# Substitutions in an antibody Fv against a Bacillus glutaredoxin family protein

The target is a glutaredoxin family protein from Bacillus: MKIKEVIIYTNPFCMPCIWVKNWLDSKKINYAEKVIVDNEENFNELKTLNSEGTPTIRVSYEDGTEEIIIGYLVDKLEKVFHIK

The starting Fv has a heavy chain (HC) and a light chain (LC), each numbered sequentially: VH: EVQLLESGGGLVQPGGSLRLSCAASGFTYVPSDDSWVRQAPGKGLEWVSSIPTLQGYTYYADSVKGRFTISRDNSKNTLYLQMNSLRAEDTAVYYCARPTVDPDRPYYYTFVWGQGTTVTVSS VL: QAVLTQPASLSASPGASASLTCTLRSGISVGGYYIYWYQQKPGSPPQYLLRYKSDSHKQQGSGVPSRFSGSKDASANAGILLISGLQSEDEADYYCMIQIPSHYVFGGGTKLTVL

A model of the two together, with the target as the first chain:
């Protein structure tokens, strides 16, 4: 199962968002950042994922399936990205 | 119409304590991080503390860590800042910044800043 | 050493442009950050203007005129707020802000005078 895209939904005063970005950078994982503040499209996308806030990480696979991680959850990040 | 009102400021001696409140009216609660930012007289803005919607962790500037505690009561839609061991350099206007959904644009998520409450630490 | 450095003041004529800089200290590359910009008029709380990371990752605040724009000067390691077509109501203090690990940091602010 190959990852197609990684998106992180963030807002400007979100410290756990910084920690997720640092974790992804340290593992050399490419991602796109979508700031939900003052952006109707990004906020609507977050709502369609049934998320309650930031950070929310959307991992899309080449087979069309997705994994949604809500919050800074290192154990879940490690499982999804196959990292110990 | 969304409005934030800070309260609890005042004059206090060094070593004293104050509790600031930030109450919302017309405010649609949304999941986001709430923050306190302060401004000393004639000076610039300084971030003080944040409390995220998720994870329950709290964050503080080095200058206030160990002395200030941020908290939130979602049932009262109110943000708090407990300030202990106050020092002269804590003298400032304290603003809260909290997110909302714009009532005129129901899918537009933005931050609203309050009008500020003044804390003066002086002998 | 301050994380963000802004000039204390800047003056420009009505109708002209003002270029406000926000320089990151050595060891922090401007390319990796959204630079947030806030306007503050006397007696009022700050107002969000815009954020800029790149031309594909930027956002204008609600109701903020298009004559306000963000950019970066990589050689100077600085974020830039450009205000074109200056009007008298643009006279204000302007702050930049970034998110770094464990902190949010504001610049010292620039007082813009429109004469």
């Amino acid at each position: 199962m190959k990852i197609k895209e990684v998106i992180i939904y963030t807002n400007p005063f979100c410290m756990p968002c910084i920690w997720v970005k640092n974790w992804l950078d340290s593992k050399k994982i490419n991602y796109a950042e979508k700031v939900i503040v003052d952006n109707e499209e990004n906020f609507n996308e977050l709502k369609t994922l049934n998320s309650e806030g930031t950070p929310t990480i959307r991992v899309s696979y080449e087979d069309g399936t997705e994994e949604i991680i809500i919050g800074y959850l290192v154990d879940k990040l490690e499982k999804v990205f196959h990292i110990k | 119409e969304v409005q934030l009102l800070e309260s609890g400021g005042g004059l206090v001696q060094p070593g004293g304590s104050l509790r600031l409140s930030c109450a919302a009216s017309g405010f649609t609660y949304v999941p986001s991080d709430d923050s306190w930012v302060r401004q000393a007289p004639g000076k610039g803005l300084e971030w003080v503390s944040s409390i995220p919607t998720l994870q329950g962790y709290t964050y503080y500037a080095d200058s206030v860590k160990g002395r200030f505690t941020i908290s939130r009561d979602n049932s009262k839609n109110t943000l708090y800042l407990q300030m202990n061991s106050l020092r002269a350099e804590d003298t400032a206007v304290y603003y809260c910044a909290r997110p909302t959904v714009d009532p005129d644009r129901p899918y537009y998520y933005t931050f609203v800043w309050g009008q500020g409450t003044t804390v003066t630490v002086s002998s | 050493q301050a994380v963000l450095t802004q000039p204390a003041s800047l003056s420009a004529s009505p109708g002209a442009s003002a270029s406000l800089t926000c320089t990151l200290r050595s060891g922090i590359s401007v390319g990796g950050y959204y630079i947030y910009w806030y306007q503050q008029k006397p007696g009022s709380p700050p107002q969000y203007l815009l954020r800029y990371k790149s031309d594909s990752h930027k956002q204008q605040g609600s109701g903020v005129p298009s004559r306000f724009s963000g950019s970066k000067d990589a050689s100077a390691n600085a974020g830039i707020l450009l205000i074109s077509g200056l009007q008298s109501e643009d006279e204000a203090d302007y702050y930049c802000m970034i998110q770094i690990p464990s902190h949010y940091v504001f610049g010292g602010g620039t007082k813009l005078t429109v004469l």

All structures and outcomes here are computed predictions, and none has been measured.

## CDR-L3 and CDR-H1

Design 1 changes LC arginine 51 to methionine, LC glutamine 99 to phenylalanine and LC tyrosine 104 to phenylalanine. The calculation strongly disfavors it. In the starting CDR-L3, Gln99 and Tyr104 hydrogen-bond to the target backbone at Pro12 and Cys14, respectively, while framework Arg51 only grazes the target. The variant cannot be placed reliably, so the cause is unresolved. The starting Fv remains the baseline, the best design so far.

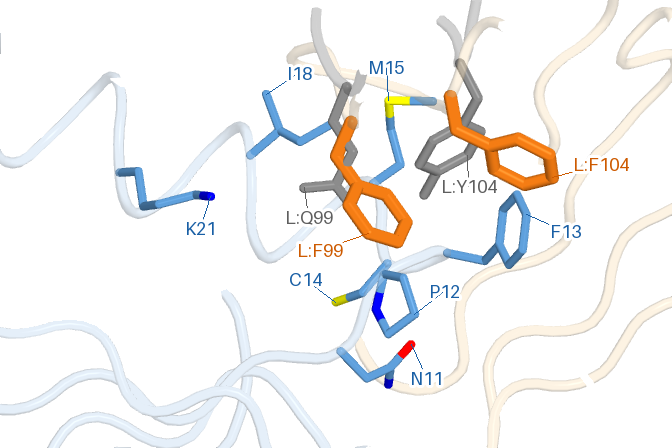
LC glutamine 99 and tyrosine 104 to phenylalanine are overlaid on the starting pose near target Pro12 and Cys14, with old side chains gray, new ones orange and target residues blue. These views use one predicted model apiece and draw its polar contacts as dashes; a bond that most other predictions lack is treated as absent in the text.

Design 2 changes HC proline 31 to phenylalanine and LC isoleucine 100 to threonine. The calculation is indifferent, and the baseline stays. HC Pro31 rests against target Glu52 and Gly53, which the phenylalanine only brushes. Either residue at LC position 100 sits at the fringe of the interface.

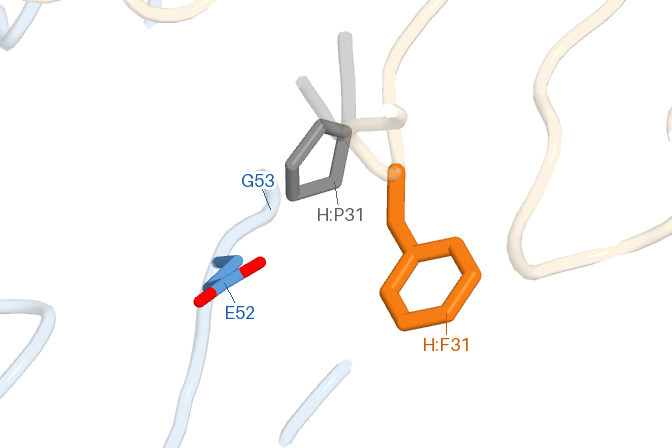
HC proline 31 to phenylalanine is shown beside target Glu52 and Gly53.

Design 3 changes HC serine 32 to glycine, HC tyrosine 108 to valine and LC histidine 103 to glycine. It is strongly favored and becomes the baseline. The serine's hydrogen bond to target Asn11 disappears, and all three new residues make little contact. Elsewhere, HC Pro106 reaches target Phe43, and the LC Pro101 backbone bonds to target Trp19. Smaller residues may let the loops settle differently, although no single substitution can be credited.

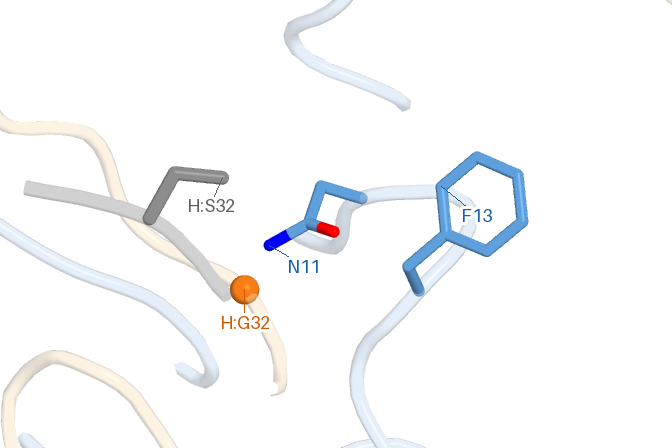
HC serine 32 to glycine is shown with target Asn11 and Phe13.

Design 4 changes HC proline 31 to phenylalanine and LC glutamine 99 to isoleucine. The calculation disfavors the pair. The phenylalanine now spreads over a wider target patch, including Leu46 and Thr54. The isoleucine keeps contact with target Met15 and Ile18 but cannot hydrogen-bond to Pro12. Added contact evidently does not guarantee a better prediction.

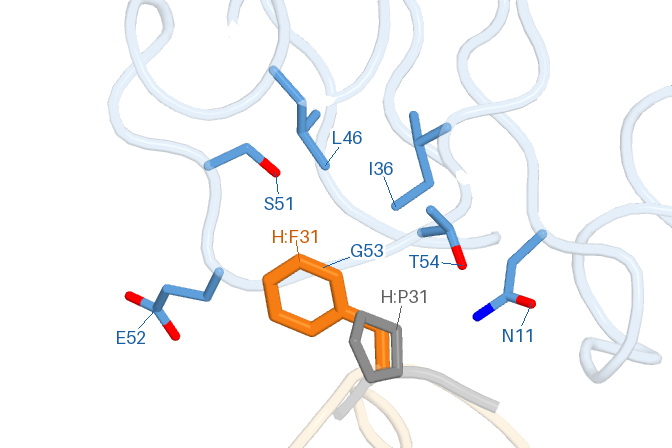
HC proline 31 to phenylalanine appears among target Asn11, Ile36, Leu46 and Thr54.

Design 5 changes HC aspartate 33 to methionine, HC tyrosine 107 to tryptophan and LC glutamine 99 to tryptophan. It is heavily disfavored. HC Asp33 hydrogen-bonds to the target backbone at Phe13 and Met15, and methionine loses both bonds. LC Trp99 gives up the bond to target Pro12. Because HC Trp107 preserves the tyrosine's contacts, the other substitutions are the likelier causes.

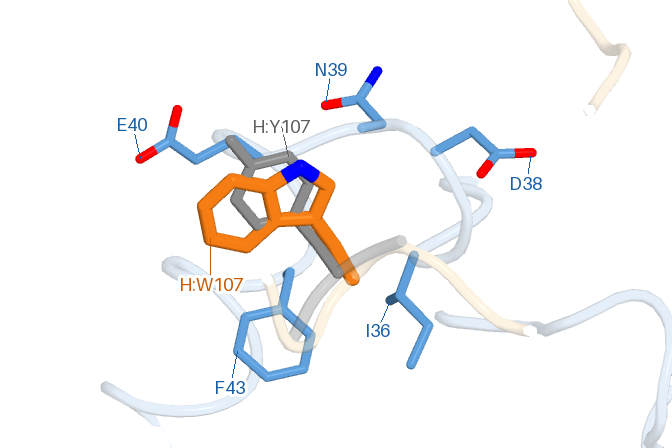
HC tyrosine 107 to tryptophan is shown near target Asp38, Glu40 and Phe43.

Design 6 changes HC aspartate 33 to glutamate and LC tyrosine 104 to glycine. The calculation disfavors it by a wide margin. Glutamate keeps the charge and the bond to target Met15, but the backbone pairing with Phe13 is lost, perhaps because the longer side chain displaces the loop. Glycine also removes the ring that lay against Met15.

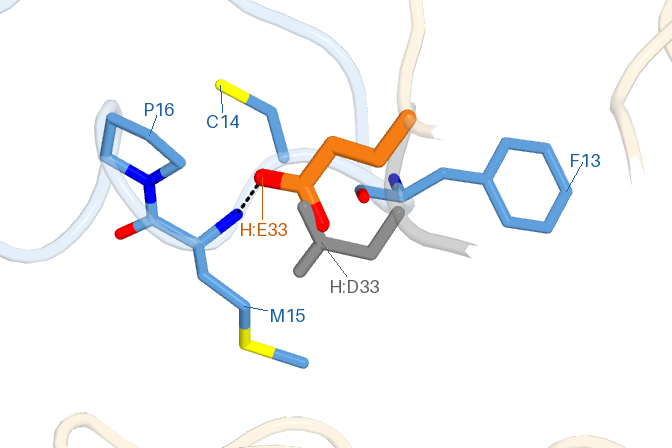
HC aspartate 33 to glutamate appears beside target Phe13 through Pro16.

## CDR-H2, CDR-H3 and neighboring loops

Design 7 changes HC proline 52 to aspartate and HC tyrosine 109 to phenylalanine. It is favored, and both substitutions enter the baseline. Asp52 in CDR-H2 still meets target Pro16, and Phe109 in CDR-H3 still meets target Asn11 and Val37, so these contacts do not explain the gain. The benefit may be indirect, since HC Gln55 now lies against target Gly71 and Tyr72 and bonds to the latter's backbone.

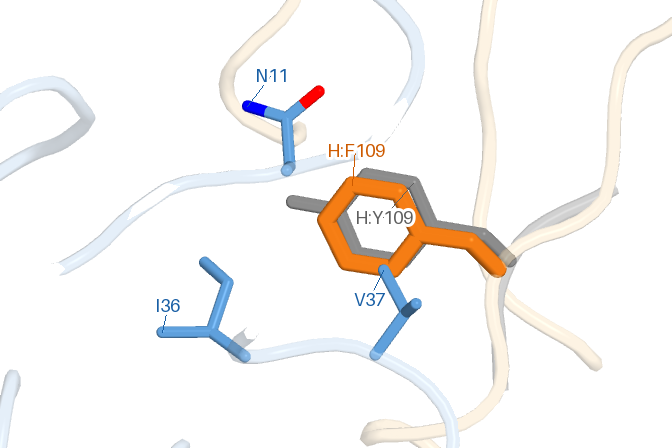
HC tyrosine 109 to phenylalanine is shown with target Asn11, Ile36 and Val37.

Design 8 changes HC aspartate 33 to asparagine and HC tyrosine 107 to arginine. The calculation strongly disfavors it. Asparagine keeps the backbone pairing with target Phe13 but loses the bond to Met15. That residue begins a helix, where exposed backbone amides often suit a negative charge. Arginine forms a salt bridge with target Glu40 but gives up Phe43 and a backbone bond to Asp38. Either substitution could be responsible.

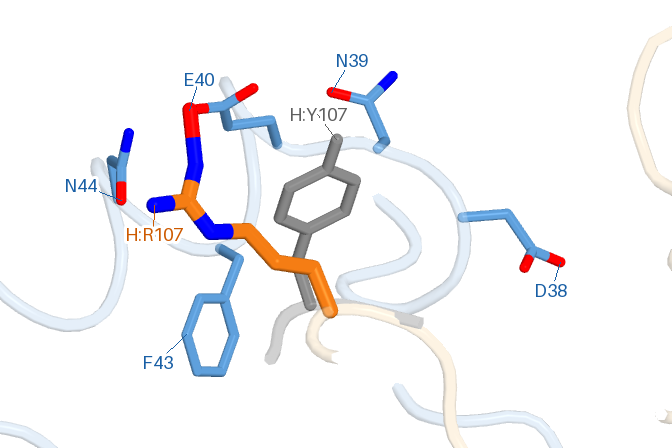
HC tyrosine 107 to arginine appears near target Asp38, Glu40 and Phe43.

Design 9 changes HC tyrosine 107 to leucine and HC phenylalanine 109 to asparagine. This combination is disfavored. Leucine retains target Glu40 and Phe43 without the backbone bond to Asp38. Asparagine trades target Asn11 for Pro12 and sets a polar amide against Val37, plausibly a poorer match than a hydrophobic ring. New salt bridges from the LC do not compensate.

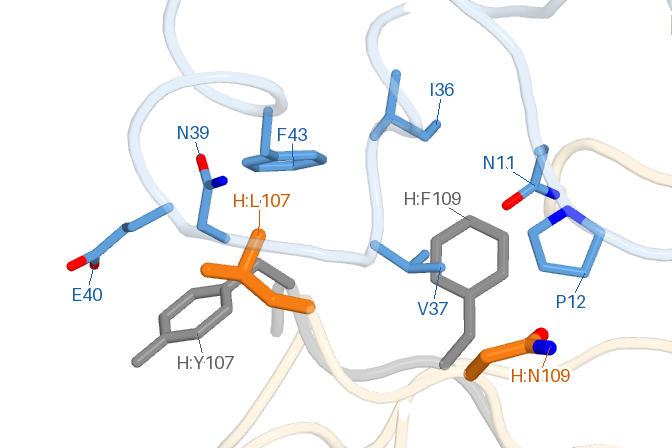
HC tyrosine 107 to leucine and phenylalanine 109 to asparagine are shown with target Val37, Glu40 and Phe43.

Design 10 changes HC leucine 54 to glutamine and LC glycine 103 to tyrosine. It is sharply disfavored by the calculation. HC Leu54 covers target Gly53, Thr54 and Ile70, whereas glutamine keeps only Gly53, suggesting a loss of hydrophobic fit. The tyrosine, like the glycine, only skims target Met15, but its bulk may disturb CDR-L3, where Pro101 loses its bond to target Trp19.

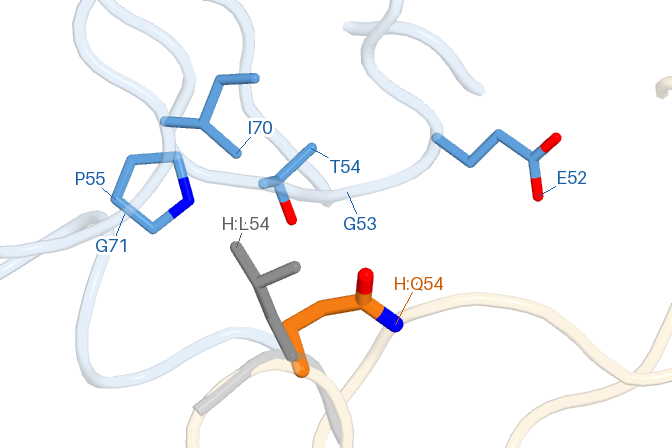
HC leucine 54 to glutamine appears beside target Gly53, Thr54 and Ile70.

Design 11 changes HC tyrosine 57 to leucine, HC phenylalanine 109 to leucine and HC phenylalanine 111 to methionine. It is neither favored nor disfavored, leaving the baseline in place. HC Leu57 still contacts target Trp19 and Tyr72, though without the hydrogen bond to Tyr72. HC Leu109 keeps target Asn11 and Val37, and HC Met111 keeps target Phe13. Nonaromatic side chains apparently can stand in for these rings.

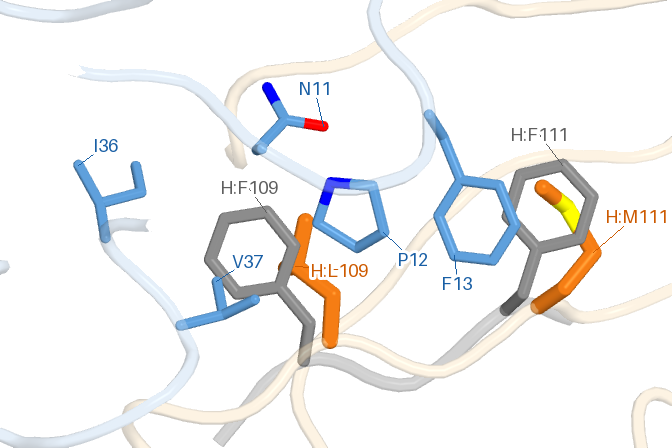
HC phenylalanine 109 to leucine and phenylalanine 111 to methionine are shown with target Asn11, Phe13 and Val37.

Design 12 changes HC aspartate 33 to tyrosine and HC tyrosine 59 to glutamate. The calculation heavily disfavors the result. HC Tyr33 touches target Phe13 but makes neither of the aspartate's hydrogen bonds. HC Glu59 inherits the contacts with target Met15 and Trp19, a nonpolar surface where its charge is probably unwelcome.

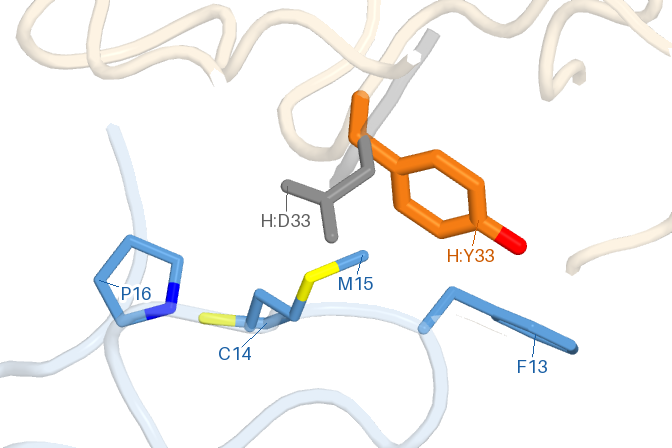
HC aspartate 33 to tyrosine appears beside target Phe13 through Pro16.

Design 13 changes HC leucine 54 to tryptophan and LC glutamine 99 to phenylalanine. It is strongly disfavored. Tryptophan keeps target Gly53 and Ile70 but exchanges Thr54 for Glu52. Phenylalanine keeps target Met15 and Ile18 and touches Pro12 without the former hydrogen bond. HC Asp33 also loses its packing against target Phe13, so the large rings may be shifting the interface.

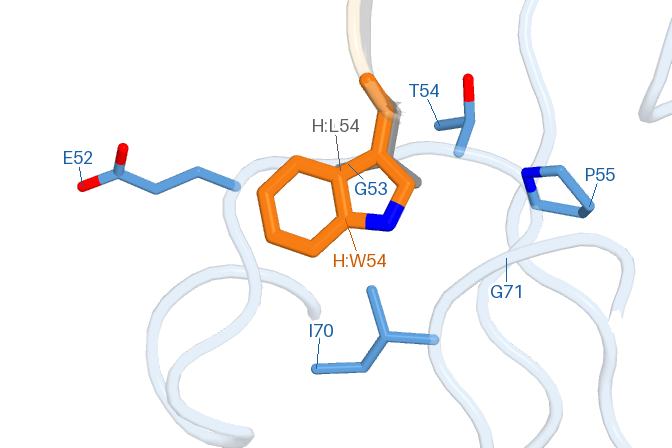
HC leucine 54 to tryptophan is shown near target Glu52, Gly53, Thr54 and Ile70.

Design 14 changes HC leucine 54 to alanine, HC glutamine 55 to phenylalanine and LC tyrosine 104 to tryptophan. The calculation disfavors it. Alanine scarcely reaches the target. HC Phe55 covers target Gly53 and Ile70, perhaps partly replacing the leucine, but forfeits the bond to Tyr72. Despite its size, the tryptophan makes less contact with target Met15 than the tyrosine does.

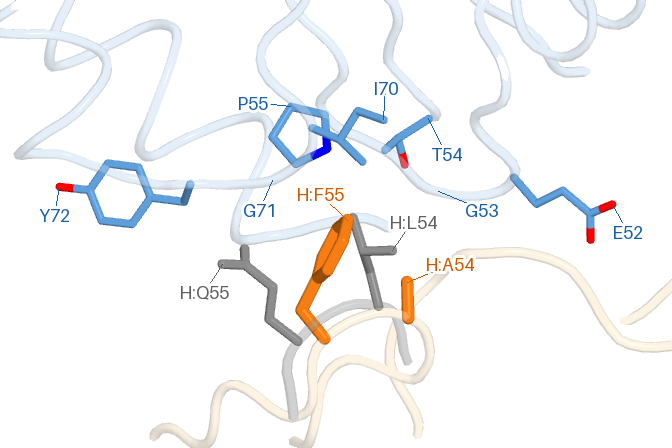
HC leucine 54 to alanine and glutamine 55 to phenylalanine appear with target Gly53, Ile70 and Tyr72.

## Around target Phe13 and Met15

Design 15 changes HC phenylalanine 111 to glutamine and LC glutamine 99 to leucine. Favored by the calculation, it becomes the baseline. HC Gln111 stays against target Phe13. LC Leu99 drops the bond to target Pro12 but keeps Met15 and Ile18, and LC Pro101 now reaches Ile18 too. Leucine may suit this nonpolar patch by shape, since designs with isoleucine or aromatic residues here are disfavored. All carry other substitutions, however, so this remains an inference.

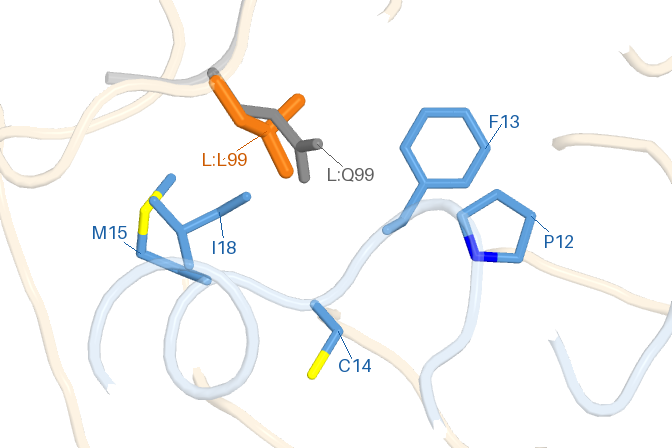
LC glutamine 99 to leucine is shown with target Pro12, Met15 and Ile18.

## The whole interface

Design 15 is the best overall and is strongly favored over the start. It carries the substitutions of designs 3, 7 and 15: VH: EVQLLESGGGLVQPGGSLRLSCAASGFTYVPGDDSWVRQAPGKGLEWVSSIDTLQGYTYYADSVKGRFTISRDNSKNTLYLQMNSLRAEDTAVYYCARPTVDPDRPYVFTQVWGQGTTVTVSS VL: QAVLTQPASLSASPGASASLTCTLRSGISVGGYYIYWYQQKPGSPPQYLLRYKSDSHKQQGSGVPSRFSGSKDASANAGILLISGLQSEDEADYYCMILIPSGYVFGGGTKLTVL

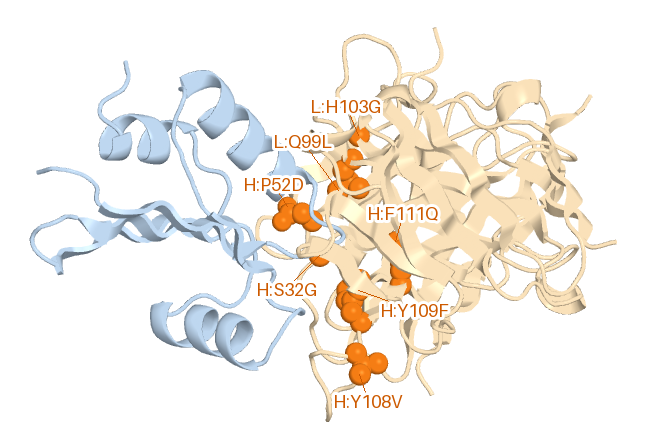
The final complex is shown with the target pale blue, the binder pale orange and side chains that differ from the start as orange spheres.

The predictions favor a binder that pairs with the target backbone from Phe13 to Met15 and covers the surrounding nonpolar surface. Aspartate at HC position 33 appears central, since every design replacing it is strongly disfavored, though always alongside other substitutions.

Medium-sized hydrophobic side chains suit the flanks, with HC Leu54 against target Ile70 and LC Leu99 against target Met15 and Ile18. HC Tyr59 and LC Tyr104 also cover Met15, HC Gln55 bonds to the backbone of target Tyr72, and HC Tyr107 meets target Glu40. The favored combinations include small residues at HC positions 32 and 108 and LC position 103, aspartate at HC position 52 and a hydrophobic residue at HC position 109. HC positions 57 and 111 appear more tolerant.

The predictions argue against large rings at HC position 54 or LC position 99, and against polar replacements at HC positions 54, 59 and 109. They also give no support to trading a well-fitted side chain for an extra salt bridge.